# Shaping a minibinder against a DUF4351 protein

The target is a DUF4351 domain-containing protein from Chromatiaceae, possibly a single domain of it: MNDLSEVYHMLADNVETWTDQWKRQGLEQGLEQGLEQGLEQGLEQGLEEGRETTRHILSRLARRRFGSEVAEQSRSLLAGISDPEQLEELADQLLLSPDGDTWLTQIKRAT

The starting binder has 76 residues and three helices: DAEEAALEFLRRLFRLTRAVARELARVREARRQRGARLSPRERERLARLRAEFRRPLDPQEIRRVNRALDDEERRQ

The two are predicted to dock like this:
Amino acid sequence: MNDLSEVYHMLADNVETWTDQWKRQGLEQGLEQGLEQGLEQGLEQGLEEGRETTRHILSRLARRRFGSEVAEQSRSLLAGISDPEQLEELADQLLLSPDGDTWLTQIKRAT
Amino acid sequence: DAEEAALEFLRRLFRLTRAVARELARVREARRQRGARLSPRERERLARLRAEFRRPLDPQEIRRVNRALDDEERRQ
């Protein structure tokens, strides 16, 4: 009989892979036409996930450089920015900002 | 250091994001003009981009970057 450790690992593995499974399932199933449409939709979902990941990491870096208060404001302001070129420029501006006020000003200009 | 690793991860993500957005826009414009479905070449290009895009969005890669940042914060 399998023990509780084996059941636990099965559950943990399933939780960790749900997003990847949904992406694979959407792209691997369906007729050739459905696969083509699923490919585009999966890429659009990936673009949104990429923007969210970028906002998260920029806010983490802002916390490291300028403290928690600036990071909270960064997260709120960055949520309104969807243009990937603006997010990329903001990543470069983070390095160039000498303080949190300068950084927050750059985000506000992009909104 | 952890900041450099996080920024390098973002630069890689930005390159792939631009490539995907550009190809999707090109494909959609071509279909608008011709009324055609994806050509085999267009489908192959999108599939290759999707495969490349999976790597930086892998939850393990994202967790690695976040863990590196968390470790540096504890040292402060």
């Amino acid at each position: 009989m399998n023990d509780l450790s084996e059941v636990y690992h099965m559950l943990a593995d399933n939780v960790e892979t749900w997003t990847d499974q949904w992406k694979r399932q959407g792209l691997e199933q369906g007729l050739e036409q459905g696969l083509e449409q699923g490919l585009e939709q999966g890429l659009e979902q990936g673009l949104e996930e990429g923007r969210e990941t970028t906002r998260h990491i920029l806010s983490r870096l802002a916390r490291r450089r300028f403290g928690s208060e600036v990071a909270e404001q960064s997260r709120s302001l960055l949520a309104g920015i969807s243009d990937p070129e603006q997010l990329e420029e903001l990543a470069d501006q983070l390095l160039l900002s000498p303080d949190g006020d300068t950084w927050l000003t750059q985000i506000k200009r992009a909104t | 250091d952890a900041e450099e690793a996080a920024l390098e991860f973002l630069r890689r993500l930005f390159r792939l994001t631009r490539a995907v957005a550009r190809e999707l826009a090109r494909v959609r414009e071509a279909r608008r003009q011709r009324g055609a479905r994806l050509s085999p070449r267009e489908r192959e290009r999108l599939a290759r981009l999707r495969a490349e895009f999976r790597r930086p969005l892998d939850p393990q890669e994202i967790r690695r970057v976040n863990r590196a940042l968390d470790d540096e914060e504890r040292r402060q």

The site is almost entirely helical. It runs from target Q29 through a stretch rich in leucine, glycine and glutamate to R60, R63 and R64, and includes a second patch from D83 to L95. All structures and outcomes here come from a predictive model, and real binding may differ. Each design mutates the current lead, the best binder so far, which is initially the starting sequence.

## Contacts across the three helices

Binder D70, in helix 3, forms a salt bridge with target R60, so what does D70E do? Predicted affinity falls. The glutamate only grazes R60, and binder N66 and L69 lose their contacts with that arginine too. The charge is unchanged, so side-chain length probably matters here.

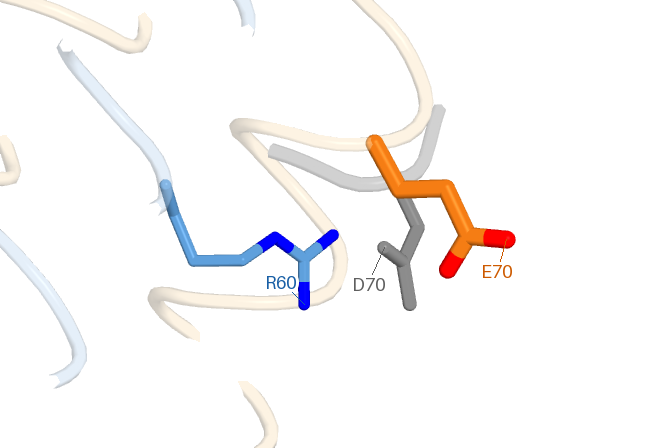
D70E near target R60, with the old side chain gray, the new one orange and the target blue. Only one of the repeated predictions is pictured each time, with dashes for its possible hydrogen bonds; the text counts only contacts that most of the models share.

What about L38M, R50V and L57Q together, where loop residue L38 rests on target E36, and helix 2 sets R50 against target L39 and L43 and L57 against target G46 and E49? The trio is predicted to weaken binding. M38 keeps its contact and Q57 hydrogen-bonds to the target backbone at G46 and G50, but V50 no longer reaches L39. The new polar bonds may not repay the lost packing.

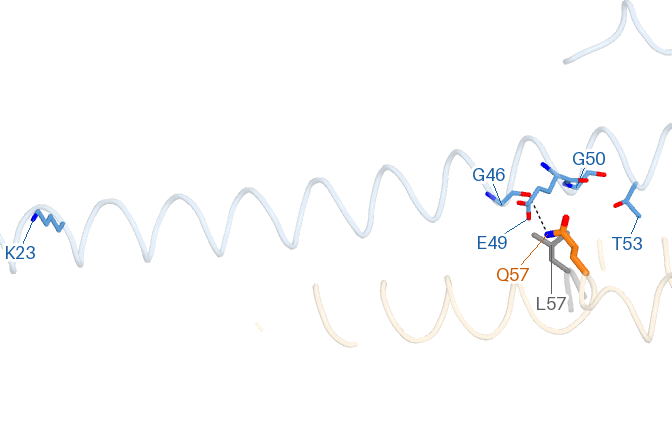
L57Q with target G46, E49, G50 and T53.

Binder L13 covers target G50 and T53, R18 pairs with target E88, and R43 just brushes target L39. How do L13T, R18N and R43Y fare? Predicted affinity drops. Y43 gains packing on target E36 and L39, but T13 hardly touches the target and N18 trades a salt bridge for a hydrogen bond. Either helix 1 change could be responsible.

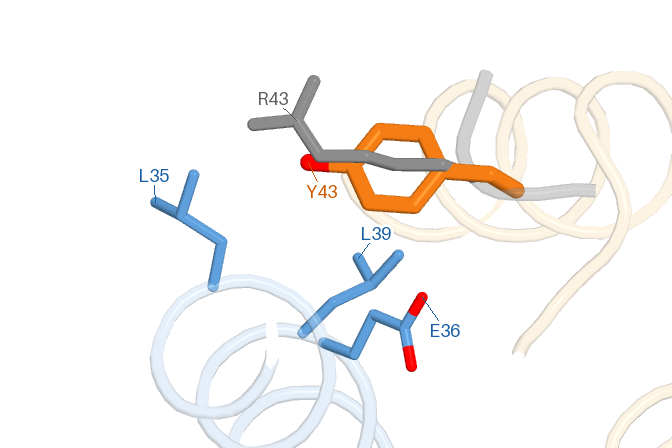
R43Y with target L35, E36 and L39.

Does R54K matter, given that this helix 2 arginine has no lasting contact with the target? It is predicted to weaken binding. The lysine makes no lasting contact either, so the interface offers no explanation.

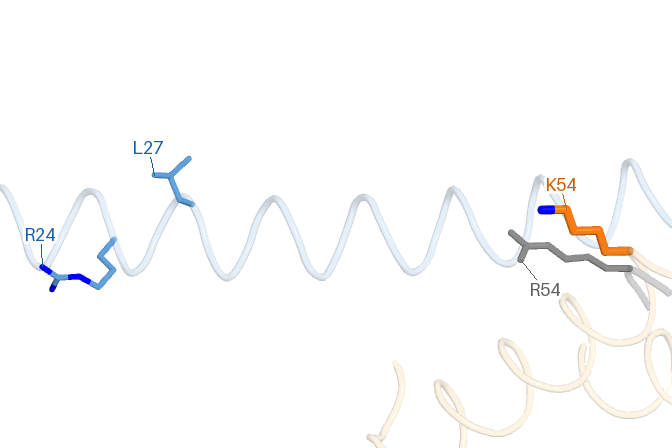
R54K with target R24 and L27.

In helix 1, F14 sits against target T54, L87, E88 and A91. What follows from F14L? Predicted affinity rises, and this design becomes the current lead. L14 gives up A91 and picks up target P84, while binder L7 now reaches A91 and binder R11 forms a salt bridge with target D92. The smaller side chain probably lets the helix settle better against this patch.

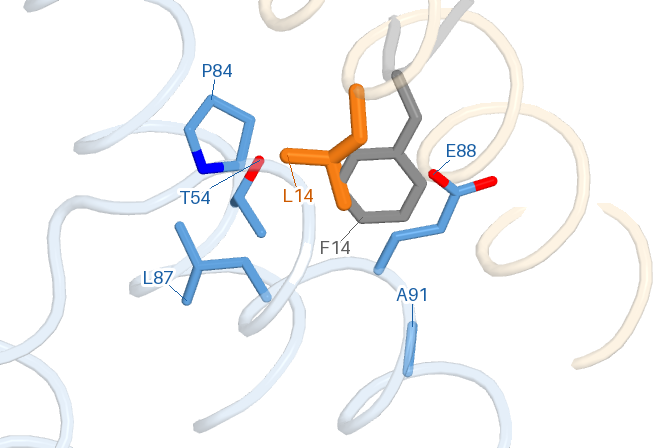
F14L among target T54, P84, L87, E88 and A91.

Binder Q60, in helix 3, has no stable partner on the target, so what does Q60A change? Predicted affinity holds about level, and the lead stays. Alanine also makes no steady contact. Three salt bridges disappear elsewhere, which suggests that some surface charge pairs count for little.

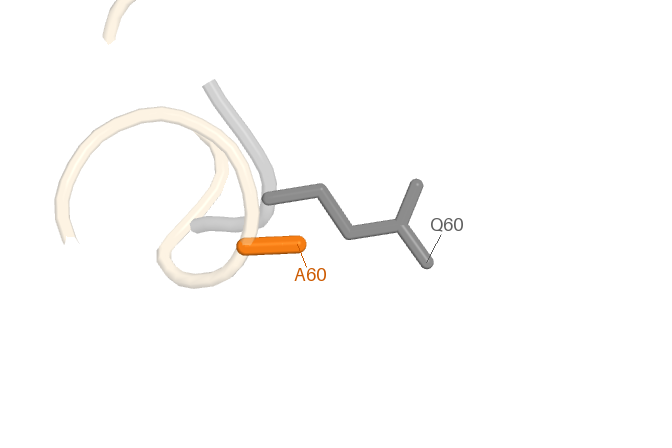
Q60A, with no target residue near enough to draw.

## Helix 2 and its neighbors

Binder L46 lies on target L39 and L43, D70 pairs with target R60, and E73 with target R60 and R63. Where do L46M, D70E and E73A lead? The combination is predicted to weaken binding. M46 adds contact with target E40 and E70 keeps its salt bridge, but A73 loses both of its own, and binder N66 stops hydrogen-bonding to R60. D70E is a suspect, having lowered predicted affinity alone.

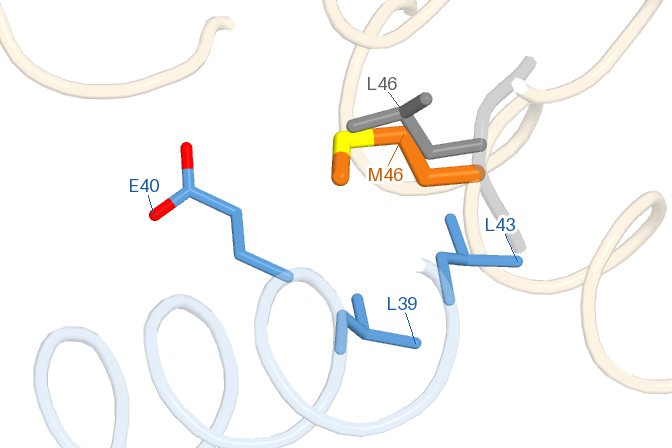
L46M with target L39, E40 and L43.

What happens with L49F, at a helix 2 position that only skims target L43? Predicted affinity falls sharply. Phenylalanine skims L43 just as lightly, so the contacts do not account for the loss.

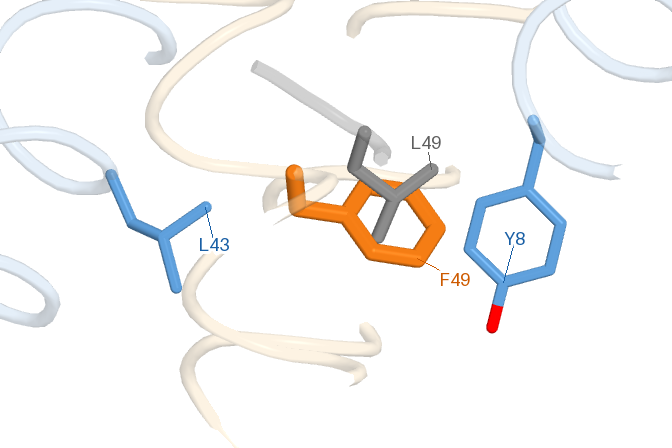
L49F with target Y8 and L43.

How does the binder respond to L13F, A21I and L46G, when L13 covers target G50 and T53, A21 touches target L47, and L46 lies on target L39 and L43? Binding is predicted to weaken greatly, and the binder shifts on the target. I21 adds target P84, but F13 loses T53 and G46 retains only a trace of contact with L39. Glycine removes packing and tends to destabilize helices, making it a plausible cause.

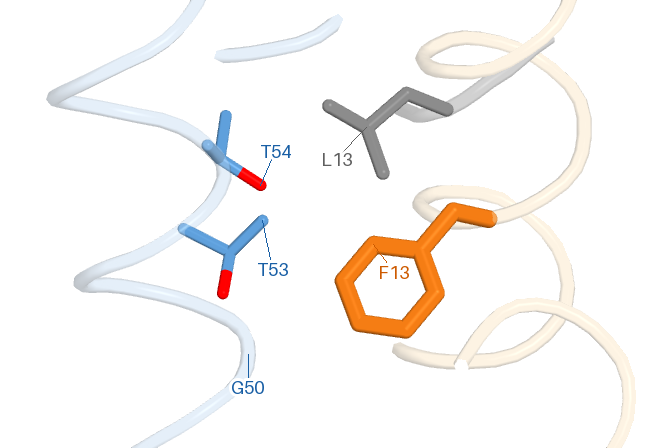
L13F with target G50, T53 and T54.

Loop residue R37 meets target E32 and E36, L46 lies on the two target leucines, and L57 covers target G46 and E49. What do R37K, L46F and L57K bring? Predicted affinity drops steeply as the pose moves. K57 gains a salt bridge with E49, but K37 loses the one to E32 and F46 has no steady contact. The new charge pair apparently cannot make up for the lost nonpolar packing.

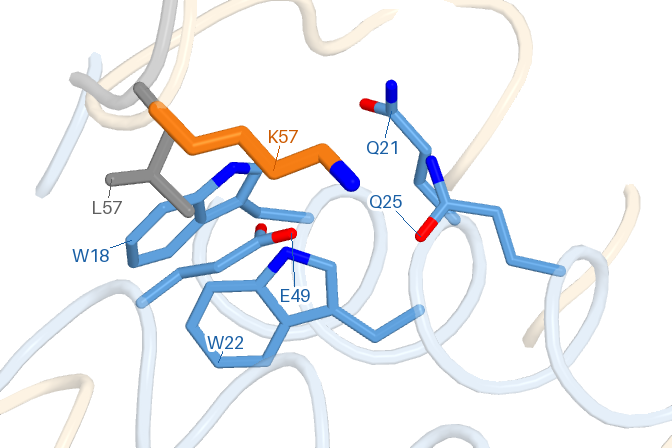
L57K with target W18, Q21, W22, Q25 and E49.

## Along the long first helix

What comes of R11I, L24K and V65A, given that R11 pairs with target D92, L24 packs against target E40 and L43, and V65 grazes target I57? Binding is predicted to be much weaker, and the model cannot place the binder with confidence. New contacts therefore cannot be read, though removing a salt bridge and putting a charge beside L43 could both hurt.

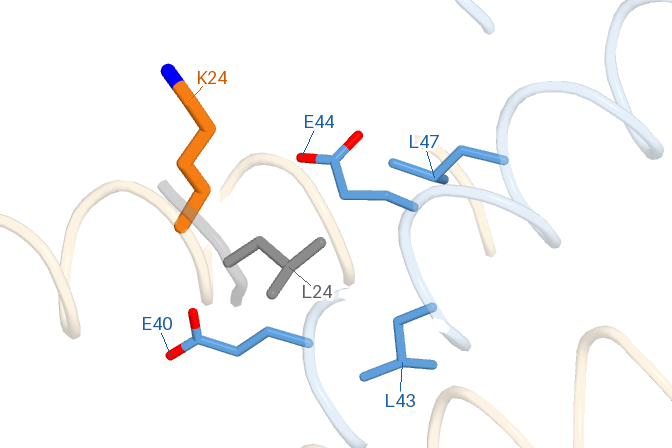
L24K with target E40, L43, E44 and L47.

Across the bundle, binder L46 and R50 both cover target L39 and L43, while D70 pairs with target R60. How do L46A, R50S and D70N compare with the lead? Predicted affinity is far lower, and the binder sits differently. A46 keeps only L39, S50 meets target L27 instead, and N70 loses the salt bridge. Short side chains probably leave the leucine pair poorly covered, although the lost charge may contribute.

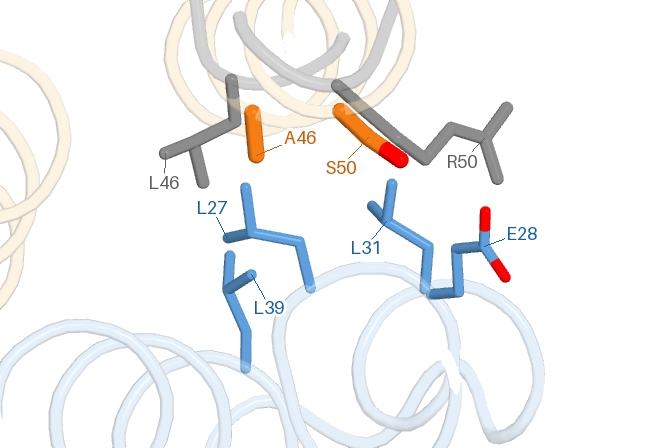
R50S and L46A with target L27, E28, L31 and L39.

Binder L24 packs against target E40 and L43, so what does L24F do alone? It is predicted to weaken binding severely. The ring keeps both contacts and adds target E44, yet contacts as distant as helix 3 rearrange. Its bulk may disturb the seating of the whole binder.

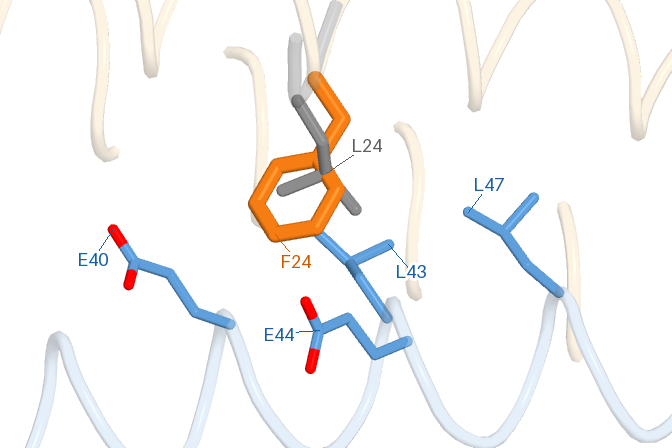
L24F with target E40, L43, E44 and L47.

What about R11Y, L13Y and R43Y, where R11 pairs with target D92, L13 covers target G50 and T53, and R43 now pairs with target E32 and E36? Predicted affinity falls a long way. All three tyrosines pack on the target, and Y11 hydrogen-bonds to D92, but the arginines' salt bridges vanish, as does binder L7's contact with target A91. Lost charge pairing and crowding are both possible reasons.

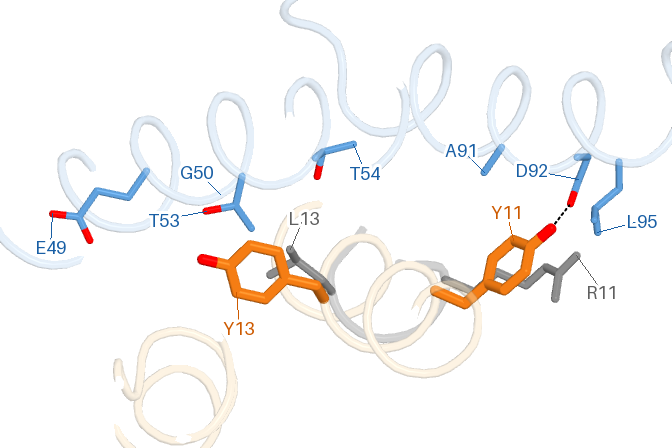
L13Y and R11Y with target G50, T53, A91 and D92.

Binder E3 touches target L61 and pairs with target R64 and R65, F9 lies on target T53 and I57, and R43 pairs with target E32 and E36. What is the effect of E3V, F9Y and R43V? They are predicted to strengthen binding, and all three join the current lead. V3 packs on L61 and R64, Y9 keeps the phenylalanine's contacts, and V43 finds target L35. Nonpolar packing seems to outweigh these salt bridges, though no single mutation can take the credit.

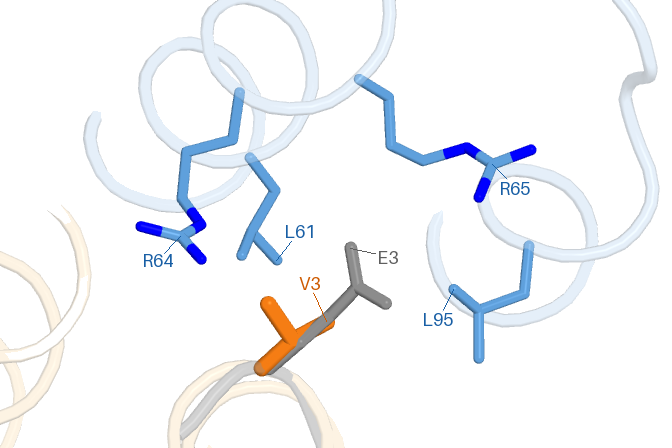
E3V with target L61, R64, R65 and L95.

## Around target L43 and L47

Binder A21 touches target L47, L46 lies on target L39 and L43, and E73 pairs with target R60 and R63. What do A21E, L46M and E73A add up to? Predicted affinity barely moves, so none is kept. E21 gains a salt bridge with target R51 but approaches the like-charged target D83, M46 adds target E40, and A73 loses its salt bridges. Gains and losses may cancel.

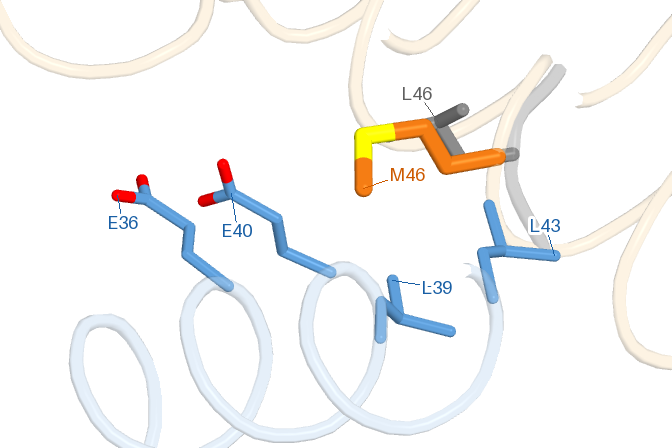
L46M with target E36, L39, E40 and L43.

And L46M by itself, replacing the leucine on target L39 and L43? Binding is predicted to stay about the same, and the lead keeps its leucine. Methionine holds both contacts and reaches target E40, while binder V20 loses target L47. A flexible nonpolar chain of similar size appears to be an even exchange.

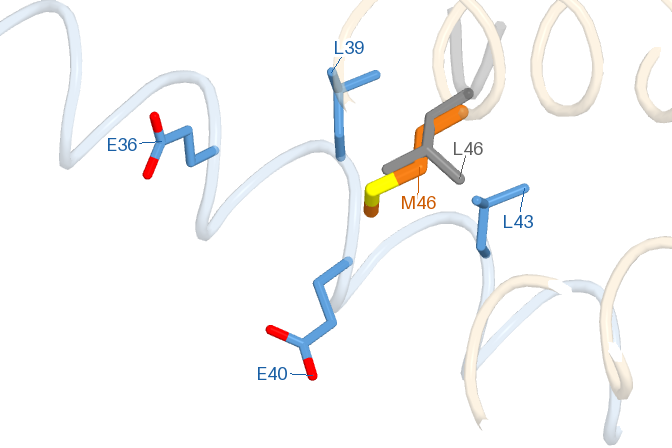
L46M beside target L39 and L43, with E36 and E40.

How do V20Y, A47Y and E72Y fare, when V20 touches target L43 and L47, A47 touches target L39, and E72 pairs with target R64? The predicted loss of affinity is large. Y20 keeps only L43, Y47 scarcely meets the target, and Y72 packs on R64 without a salt bridge. The rings may be too big for spots that valine and alanine filled.

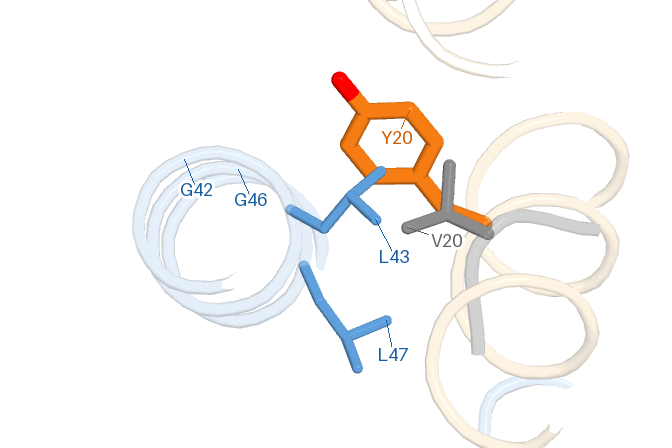
V20Y with target G42, L43, G46 and L47.

Binder T17 touches target L47 and P84, A21 touches L47, and N66 hydrogen-bonds to target R60. What results from T17M, A21E and N66V? Predicted affinity rises, making this the current lead. M17 extends its packing to target G50 and R51, E21 again pairs with R51 close to target D83, and V66 gives up the hydrogen bonds. Methionine's reach is an appealing explanation, especially as A21E brought no net gain in other company, but it is not tested alone.

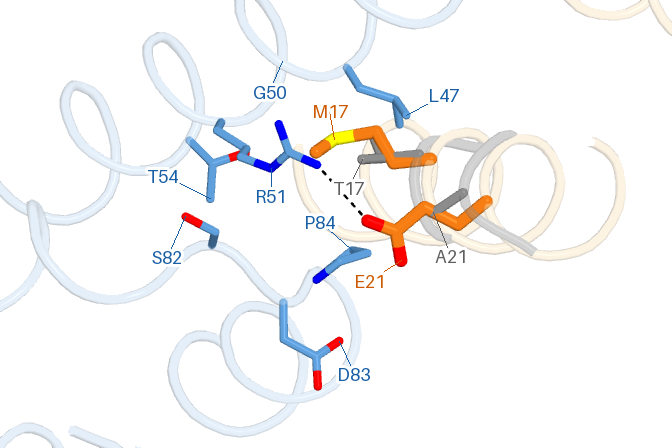
T17M and A21E with target L47, G50, R51, D83 and P84.

## What this target wants

The best design carries E3V, F9Y, F14L, T17M, A21E, R43V and N66V. It has a confidently modelled interface and is predicted to bind far more strongly than the start.

Its sequence is: DAVEAALEYLRRLLRLMRAVERELARVREARRQRGARLSPREVERLARLRAEFRRPLDPQEIRRVVRALDDEERRQ

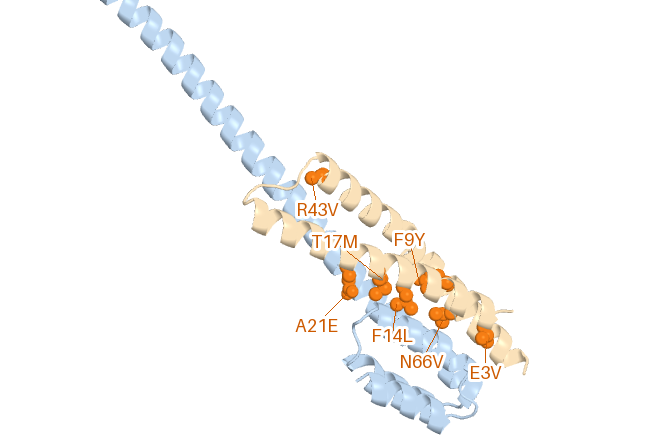
The final complex, with the target pale blue, the binder pale orange and the mutated side chains as orange spheres.

The predictions favor a continuous, mostly aliphatic stripe on binder helix 1. V3, A6, L7, Y9 and L10 cover the target from T53 to R64, while L13, L14, M17, V20 and L24 follow it back to L43 and across to P84. The clearest evidence is at positions 14 and 24, where leucine is preferred to phenylalanine. In helix 2, the favored designs keep leucine or methionine at 46, with R50, F53 and L57 packing along target L39 to E49.

Around this core, they retain binder arginines at 11, 18, 28 and 31 facing target glutamates and aspartate, and aspartate rather than glutamate at 70 facing target R60. The salt bridges from binder positions 3 and 43 appear expendable. The predictions argue against phenylalanine at 49 and lysine at 54 and, less certainly because these came in groups, against tiny residues at 46 and 50 or aromatic rings at 13, 20, 46 and 47.